Editing a minibinder against a Limosilactobacillus C2H2-type domain-containing protein

The binder covers a stretch of short helices and loops on this C2H2-type domain-containing protein, where exposed aromatic rings lie among polar and acidic side chains. It is a 68-residue minibinder that meets the surface with its first and third helices. All structures here are computed, and every statement about binding is a prediction drawn from the modeled interface, not a measurement.

Target: MTLDYKDHHCKICGKYDELAWTNGGYCNKCFKLHNLEKIRESIEEGEPDTFSGDYVVCPYCGAAIDEADLIDYPELYEDGEHEITCEDCGKEFKVETMVSYDWETHKMEEE

Starting binder: SYANLILEPIKELREIAPEEAKERIDRFRERFMRRIIEARSRREEYRVWMENRIEAIKLRREVIKLLQ

The predicted pose of the binder on its target:
Amino acid sequence: MTLDYKDHHCKICGKYDELAWTNGGYCNKCFKLHNLEKIRESIEEGEPDTFSGDYVVCPYCGAAIDEADLIDYPELYEDGEHEITCEDCGKEFKVETMVSYDWETHKMEEE
Amino acid sequence: SYANLILEPIKELREIAPEEAKERIDRFRERFMRRIIEARSRREEYRVWMENRIEAIKLRREVIKLLQ
């Protein structure tokens, strides 16, 4: 992947996003959608690869639970293994949650 | 790979960076690579990428400031 050091515009939607530089040329929104498409492709190919920081994806049918819907699954926010039932296909599948934290600090003189 | 999401832009940044910034870029790259080598799984590699994105962006901002 090659990015111009001045170019922070998403290669899909064209919007300015500084994160595109470290997201392979995608703004955050388009990066999430691109990754979901790759997950679903892996499921269709019969070798599910559902690792995601943004979605819980049924490994059988590709139905995705996004951040807005994850409020209904508070147990999935705890580190470890869980089981849930896919609301689209009805199959039970295992969810492995990996919890991490991000911190950023600033000196008090920042503007 | 998640490592390349940082390594490729950092390589390009180094190519345009003034000489006084190259040592800082090299130190960042060395620390990042050490963390990547220690990663035992894609989950660990993803975490290293996530943890280092902001520092990489700050480094880029400093290089651009020096080029002005």
């Amino acid at each position: 992947m090659t990015l111009d050091y001045k170019d922070h515009h998403c290669k899909i939607c064209g919007k300015y996003d500084e994160l595109a530089w470290t997201n392979g040329g995608y703004c955050n929104k388009c990066f999430k959608l691109h990754n979901l498409e790759k997950i679903r492709e892996s499921i269709e190919e019969g070798e599910p690869d559902t690792f995601s920081g943004d979605y819980v994806v049924c490994p059988y049918c590709g139905a995705a639970i996004d951040e807005a819907d994850l409020i209904d699954y508070p147990e999935l926010y705890e580190d470890g293994e869980h089981e849930i039932t896919c609301e689209d296909c009805g199959k039970e599948f295992k969810v492995e949650t990996m919890v991490s934290y991000d911190w950023e600090t600033h000196k008090m003189e920042e503007e | 790979s998640y490592a390349n999401l940082i390594l490729e832009p950092i390589k390009e940044l180094r190519e345009i960076a003034p000489e006084e910034a190259k040592e800082r870029i090299d130190r960042f790259r060395e620390r990042f690579m050490r963390r990547i080598i220690e990663a035992r799984s894609r989950r660990e590699e993803y975490r290293v990428w996530m943890e280092n994105r902001i520092e990489a962006i700050k480094l880029r901002r400093e290089v651009i400031k020096l080029l002005q």

At the start, binder helix 1 rests on target W21, T22, F31 and F51. Helix 3 runs from target D49, F51 and M98 past T22 and N23 to H8 and E18, with arginines supplying salt bridges near both ends. Edits are always to the binder, and each variant is built on the running best and compared with it.

R43Q+W49F outperforms the starting design in silico. On helix 3, binder Q43 gives up the arginine's contact with target F51, stays against M98 and adds a hydrogen bond to its backbone. Binder F49 still touches target F31 but lacks the ring NH that bonded to the T22 backbone. Binder Y2 also reaches target F31, and binder R53 bonds to target N28. Either edit could be responsible, and both carry forward in the running best.

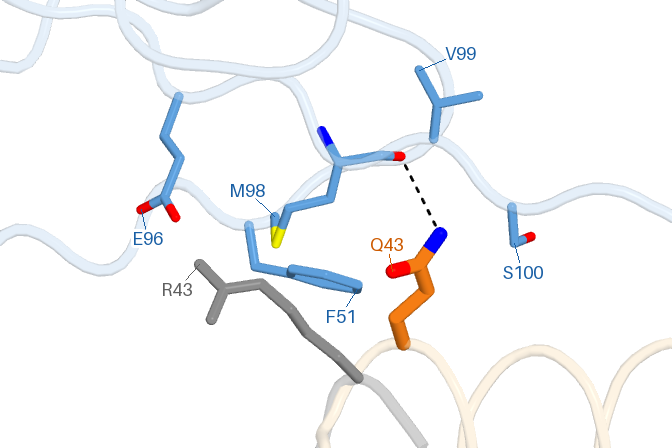
R43Q beside target F51, M98 and S100, with the old side chain gray, the new one orange and target residues blue. Only one of the repeated predictions is pictured each time, with dashes for its possible hydrogen bonds; the discussion ignores those that don't recur across predictions.

With E12L+R60M, computed binding goes down. On helix 1, binder L12 only grazes target L3, whereas the glutamate lay against M1 and L3. Binder M60 still lies along target Y5, H8 and W21, but loses the arginine's hydrogen bonds to H8 and the Y5 backbone. Nonpolar contact alone may not be enough there.

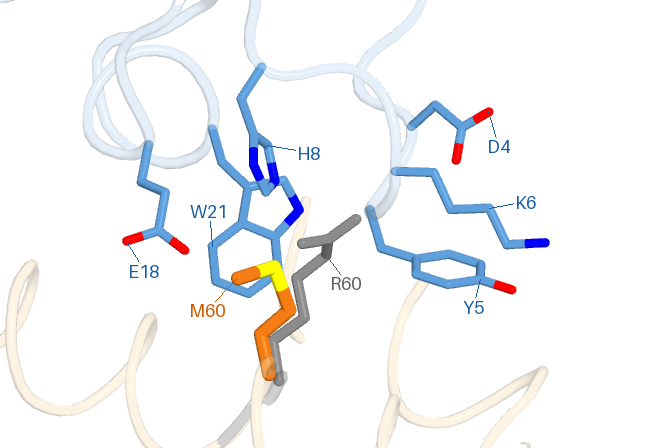
R60M among target Y5, H8, E18 and W21.

E12W+I16L ranks far lower, and no reliable bound arrangement emerges. The original helix 1 residues both touched target L3, and E12 also met M1. A bulky tryptophan might crowd this end of the target chain, but there are no new contacts to check that against.

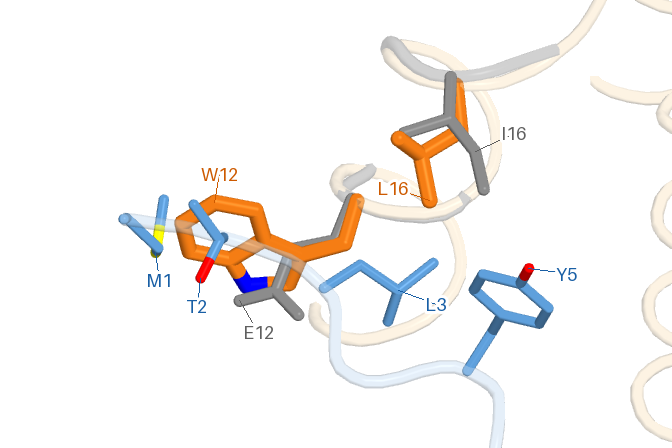
E12W+I16L near target M1, L3 and Y5, with the variant laid onto the earlier design's pose.

R42K+R47Y underperforms in silico. Binder K42 keeps both the salt bridge to target D49 and the contact with F51. Binder Y47 merely brushes target S100, where the arginine made a hydrogen bond along with a salt bridge to D102, and binder Q43 loses its backbone bond to target M98. The weakened polar network around that loop is the likelier cost.

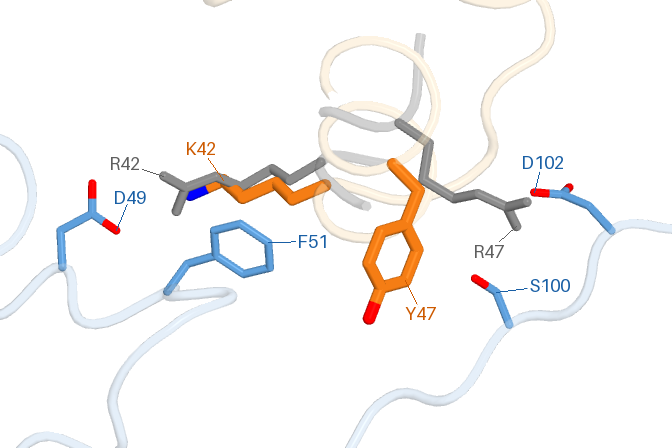
R42K+R47Y with target D49, F51, S100 and D102.

R42E+Q43R ranks lower. Binder E42 leaves the interface, as might be expected of an acid placed near target D49. Binder R43 takes over the salt bridge to D49 and the contact with F51, but gives up target M98. Binder Y46 also shifts from target F51 to F31, so moving the positive charge along by one residue does not seem to preserve the fit.

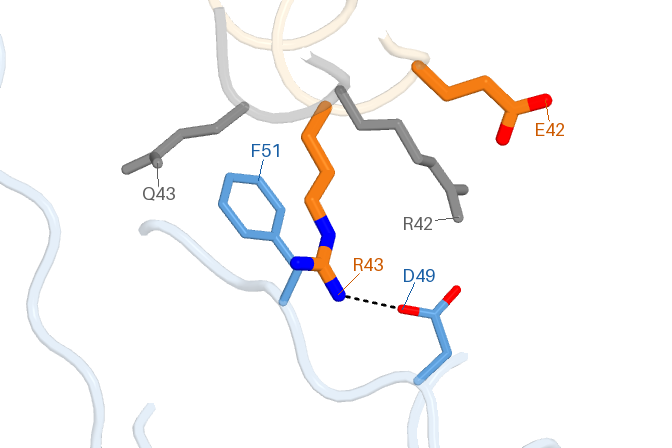
R42E+Q43R near target D49 and F51, with the old binder laid onto the new pose.

For L13V+R60T, computed binding falls steeply and the binder's placement becomes uncertain. Binder L13 had touched target L3 and W21, while binder R60 spanned target Y5, H8 and W21. Both replacements are shorter and branch close to the backbone, so they may fail to reach the tryptophan and suit a helix less well.

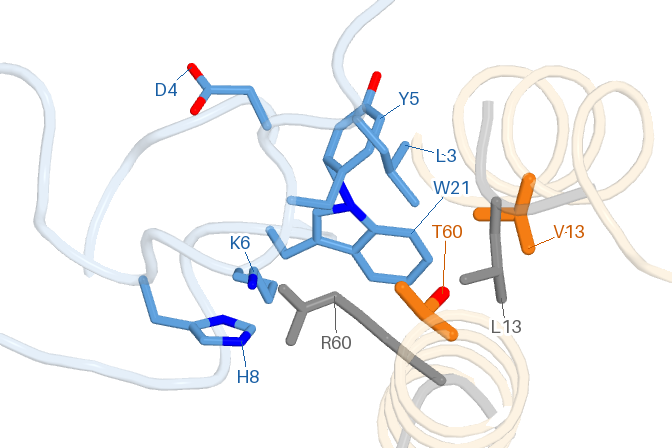
L13V+R60T near target L3, Y5, H8 and W21.

I10L+I64F ranks about level with the running best and is not kept. Binder position 10 goes from a faint contact with target W21 to none that persists. Late in helix 3, binder F64 adds target L3 to the existing Y5 contact, while binder I16 loses L3. Binder R60 gains a salt bridge to target D7. This edge appears to have room for a ring, with no net benefit in this pairing.

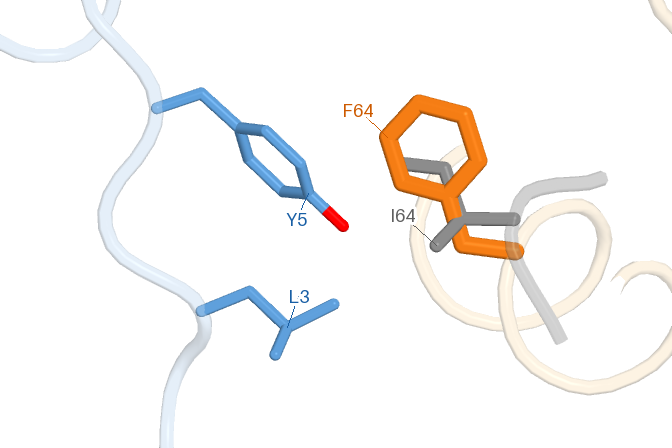
I64F beside target L3 and Y5.

A56E+I57M underperforms by a wide margin in silico. Binder A56 only skimmed target W21 and T22, whereas E56 hydrogen bonds to W21 and presses on T22. Binder M57 keeps target E18 but loses L19. Meanwhile, binder L5, L13 and I16 lose target N23, W21 and L3, respectively. The new bond may come at the price of wedging a charged group into a tight space and displacing helix 1.

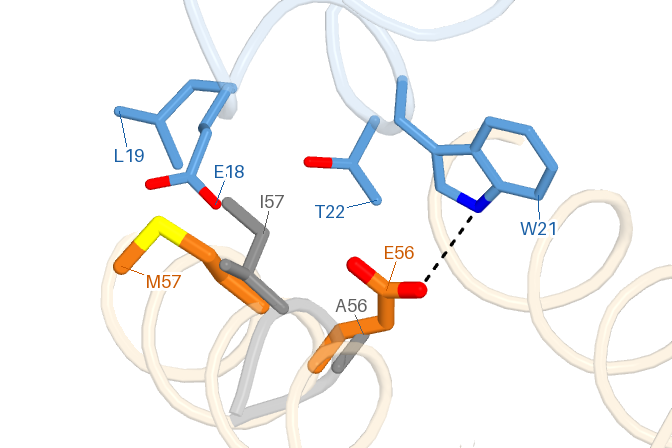
A56E+I57M with target E18, L19, W21 and T22.

Computed binding goes down with I6L+Q43Y. Binder L6 touches target T22 just as the isoleucine did. Binder Y43 rests on target F51 and M98 but makes no hydrogen bond to the M98 backbone. That suggests the glutamine's amide is worth more here than extra aromatic contact, although the helix 1 edit may contribute.

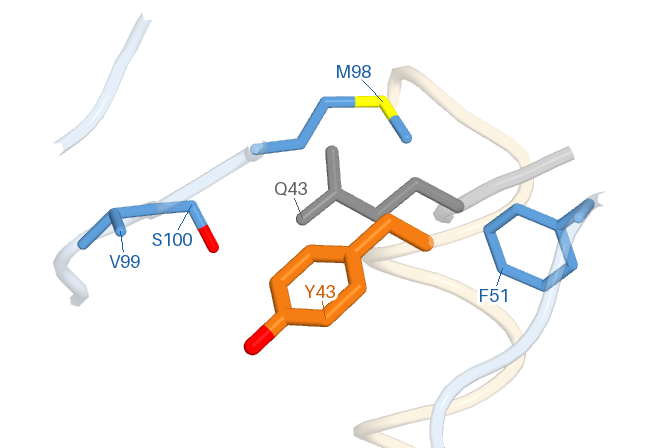
Q43Y beside target F51, M98, V99 and S100.

E12K+F49V ranks lower. Binder K12 no longer holds target M1 or L3, and binder V49 is apparently too short to reach target F31. Binder Y2 loses F31 as well, so the cluster of rings around that phenylalanine comes apart. Losses at either site could account for the drop.

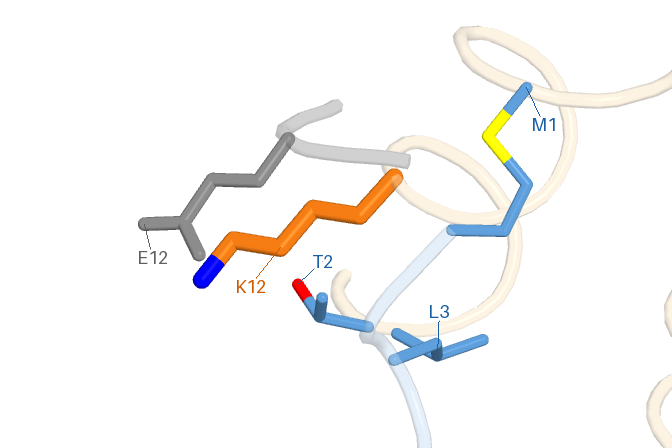
E12K near target M1, T2 and L3.

P9N+R47M underperforms the running best in silico. Binder N9, in helix 1, stays on target W21 and adds a hydrogen bond to its backbone. Binder M47, however, makes only glancing contact with target S100 and D102, and the bond from binder Q43 to target M98 disappears. The same polar links were lost with tyrosine at 47, which points to a role for the arginine.

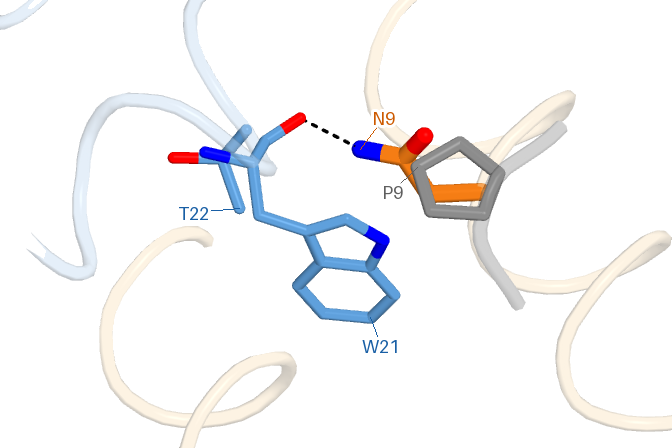
P9N beside target W21 and T22.

With L13I+A56I, the design ranks lower. Binder I13 keeps target W21 but loses L3. Binder I56 makes fuller contact with W21 than alanine did, and binder I57 and E12 also engage that ring. Yet binder I6 comes away from target T22, and binder R60 no longer lies against target H8. As with glutamate, added bulk at 56 may disturb the neighboring fit.

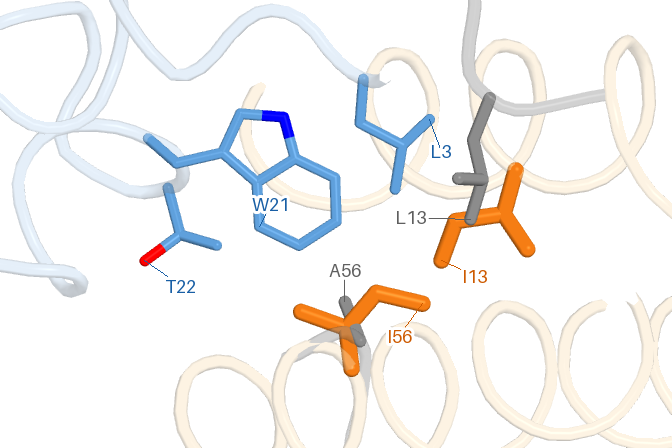
L13I+A56I with target L3, W21 and T22.

I10V+R53Y sends computed binding sharply down, leaving no trustworthy model of the complex. Binder I10 had been marginal, but binder R53, in the middle of helix 3, lay across target L19 and T22 and hydrogen bonded to N23 and N28. A rigid tyrosine is unlikely to reproduce that reach and bonding, making it the stronger suspect.

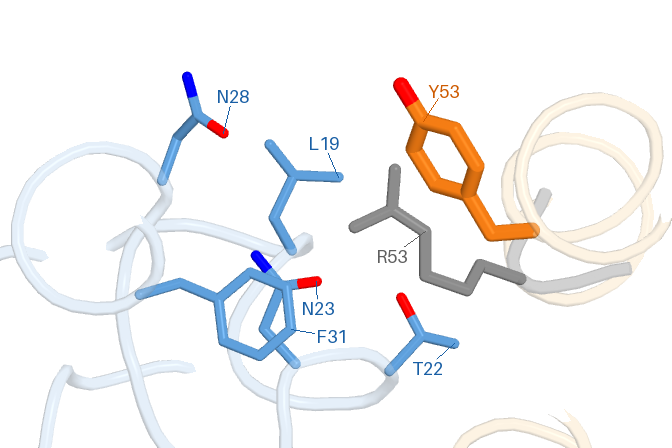
R53Y near target L19, T22, N23, N28 and F31.

R42N+L67I ranks far lower, also without a dependable bound position. A short, neutral asparagine cannot replace the salt bridge from binder R42 to target D49 and may miss F51. Binder L67, at the end of helix 3, had no lasting target contact, though an effect on the helix itself cannot be excluded.

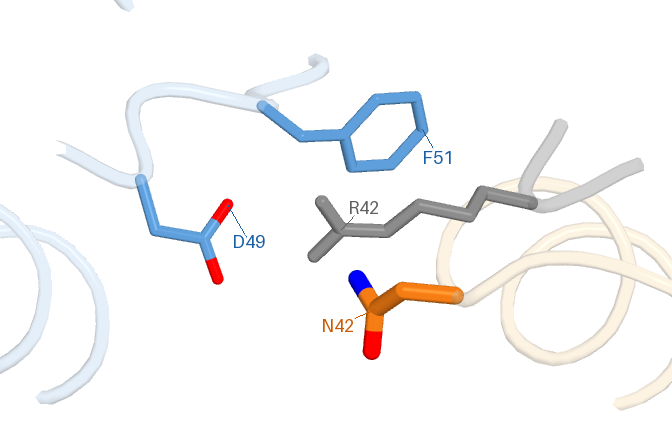
R42N near target D49 and F51, with the variant laid onto the earlier design's pose.

L5I+E12A underperforms in silico. Binder I5 retains the leucine's contacts with target N23 and F31, while binder A12 loses target M1 and L3. Binder Y2 and I6 also let go of target F31 and T22. Helix 1 seems less well seated, and gains on helix 3, including a salt bridge from binder R60 to target D7, do not compensate.

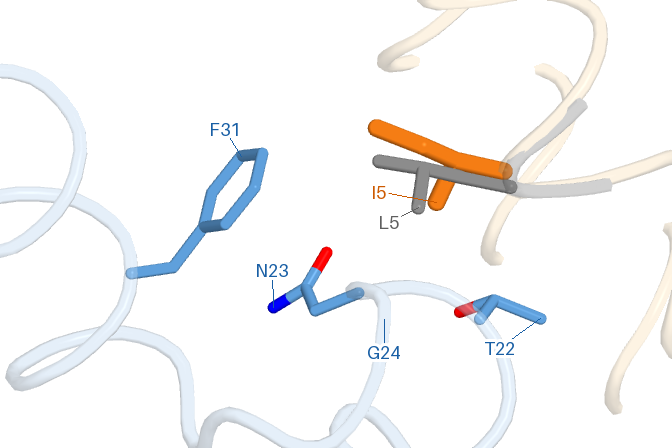
L5I with target T22, N23, G24 and F31.

With Y2F+P9A, computed binding goes up. Binder F2, lacking the tyrosine hydroxyl, keeps target F31 and adds N35. Binder A9 touches target W21 as proline did. Binder I57 gains W21, while binder I6 loses target T22. Alanine restores a backbone NH within helix 1 and may let it settle better, but the edits share the credit. Both enter the running best.

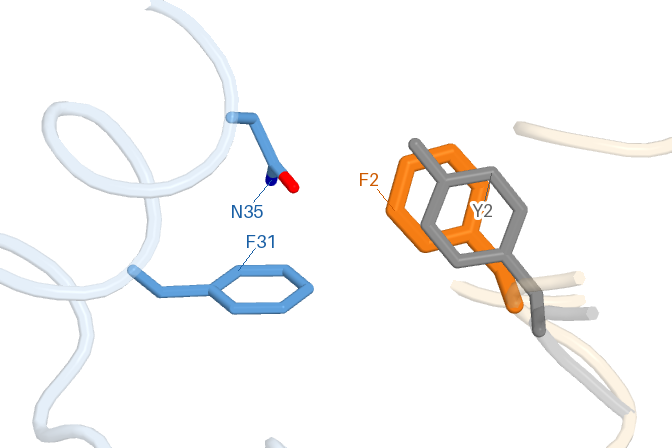
Y2F beside target F31 and N35.

A9P+L67I ranks lower. The restored binder proline still touches target W21, and position 67 remains off the interface. Binder I6 regains target T22, but binder I57 loses target W21 and binder R60 no longer rests on target H8. This partly reverses the previous changes and supports alanine at 9, although L67I prevents a clean test.

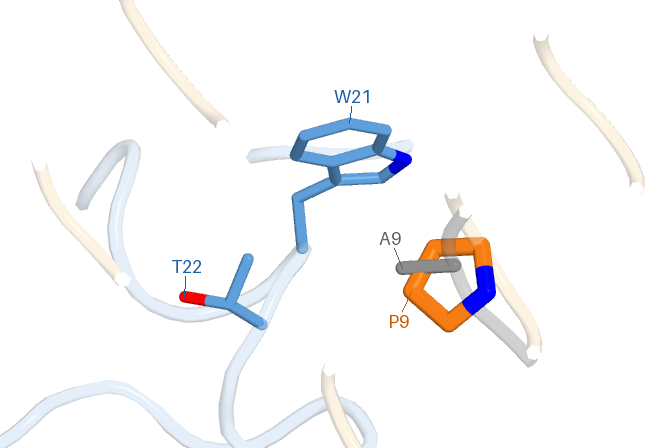
A9P beside target W21 and T22.

R42E+Q43R, now applied to the running best with F2 and A9, underperforms heavily in silico. Binder E42 again loses target D49 and F51. This time binder R43 lies on target F51 and M98 without taking over the salt bridge, and the glutamine's backbone bond is gone too. The lack of a substitute partner for D49 may explain the larger drop.

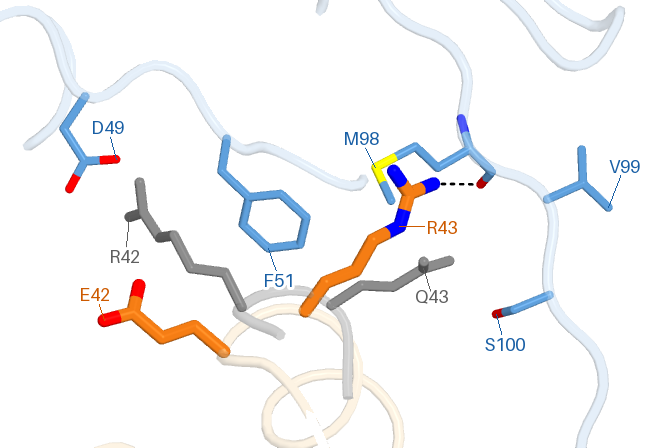
R42E+Q43R with target D49, F51, M98 and S100.

L13Y+L67Y outperforms the running best in silico, and both edits are kept. Binder Y13 replaces leucine against target W21, offering a broad ring where valine and isoleucine offered compact branches. Binder A9 gains a backbone hydrogen bond to target W21 and a contact with T22, while binder R60 loses its hydrogen bond to target H8. Binder Y67 makes no persistent contact, so Y13 is the more plausible contributor, though it is not tested alone.

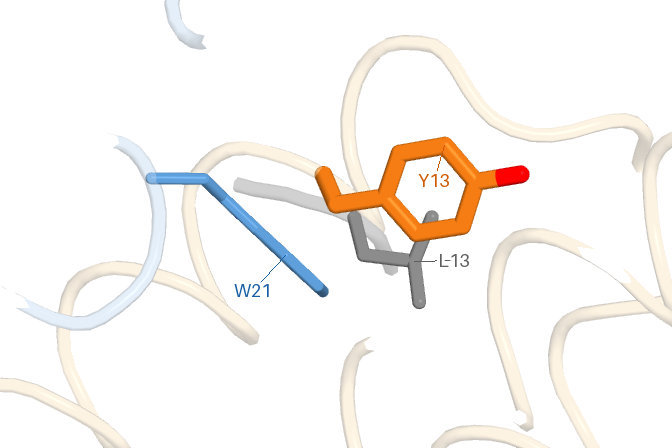
L13Y beside target W21.

This design is the overall best. It carries Y2F+P9A+L13Y+R43Q+W49F+L67Y, ranks far higher than the start and has a confidently predicted interface.

Final binder: SFANLILEAIKEYREIAPEEAKERIDRFRERFMRRIIEARSRQEEYRVFMENRIEAIKLRREVIKLYQ

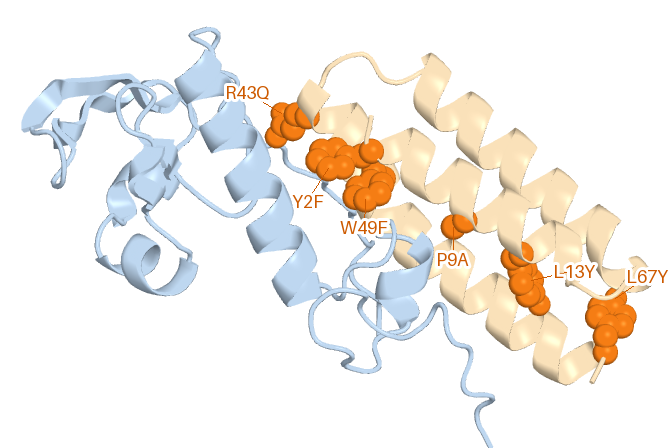
The whole final complex, with the target pale blue, the binder pale orange and side chains that differ from the start as orange spheres.

The predictions favor a binder that surrounds two target rings, W21 and F31. Around W21, they favor small alanines at binder positions 9 and 56, tyrosine at 13 and isoleucine at 57. Around F31, they favor phenylalanines at binder positions 2 and 49, with leucine at 5. Binder Y46 covers target F51, and binder I64 covers target L3 and Y5, where phenylalanine also seems tolerated.

Along helix 3, the predictions favor long polar side chains. Binder R42 pairs with target D49, Q43 bonds to the target M98 backbone and R47 to target S100. Binder R53 bonds to target N23 and N28, while binder R60 and R61 pair with target D7 and E18. Because edits come in pairs, these individual preferences remain inferences.

The predictions weigh against an acidic or short neutral residue at binder position 42, uncharged replacements at 47, 53 or 60, added bulk at 56, proline at 9, and valine at 13 or 49. Every variant that replaces binder E12 also ranks lower, so that glutamate is best left in place.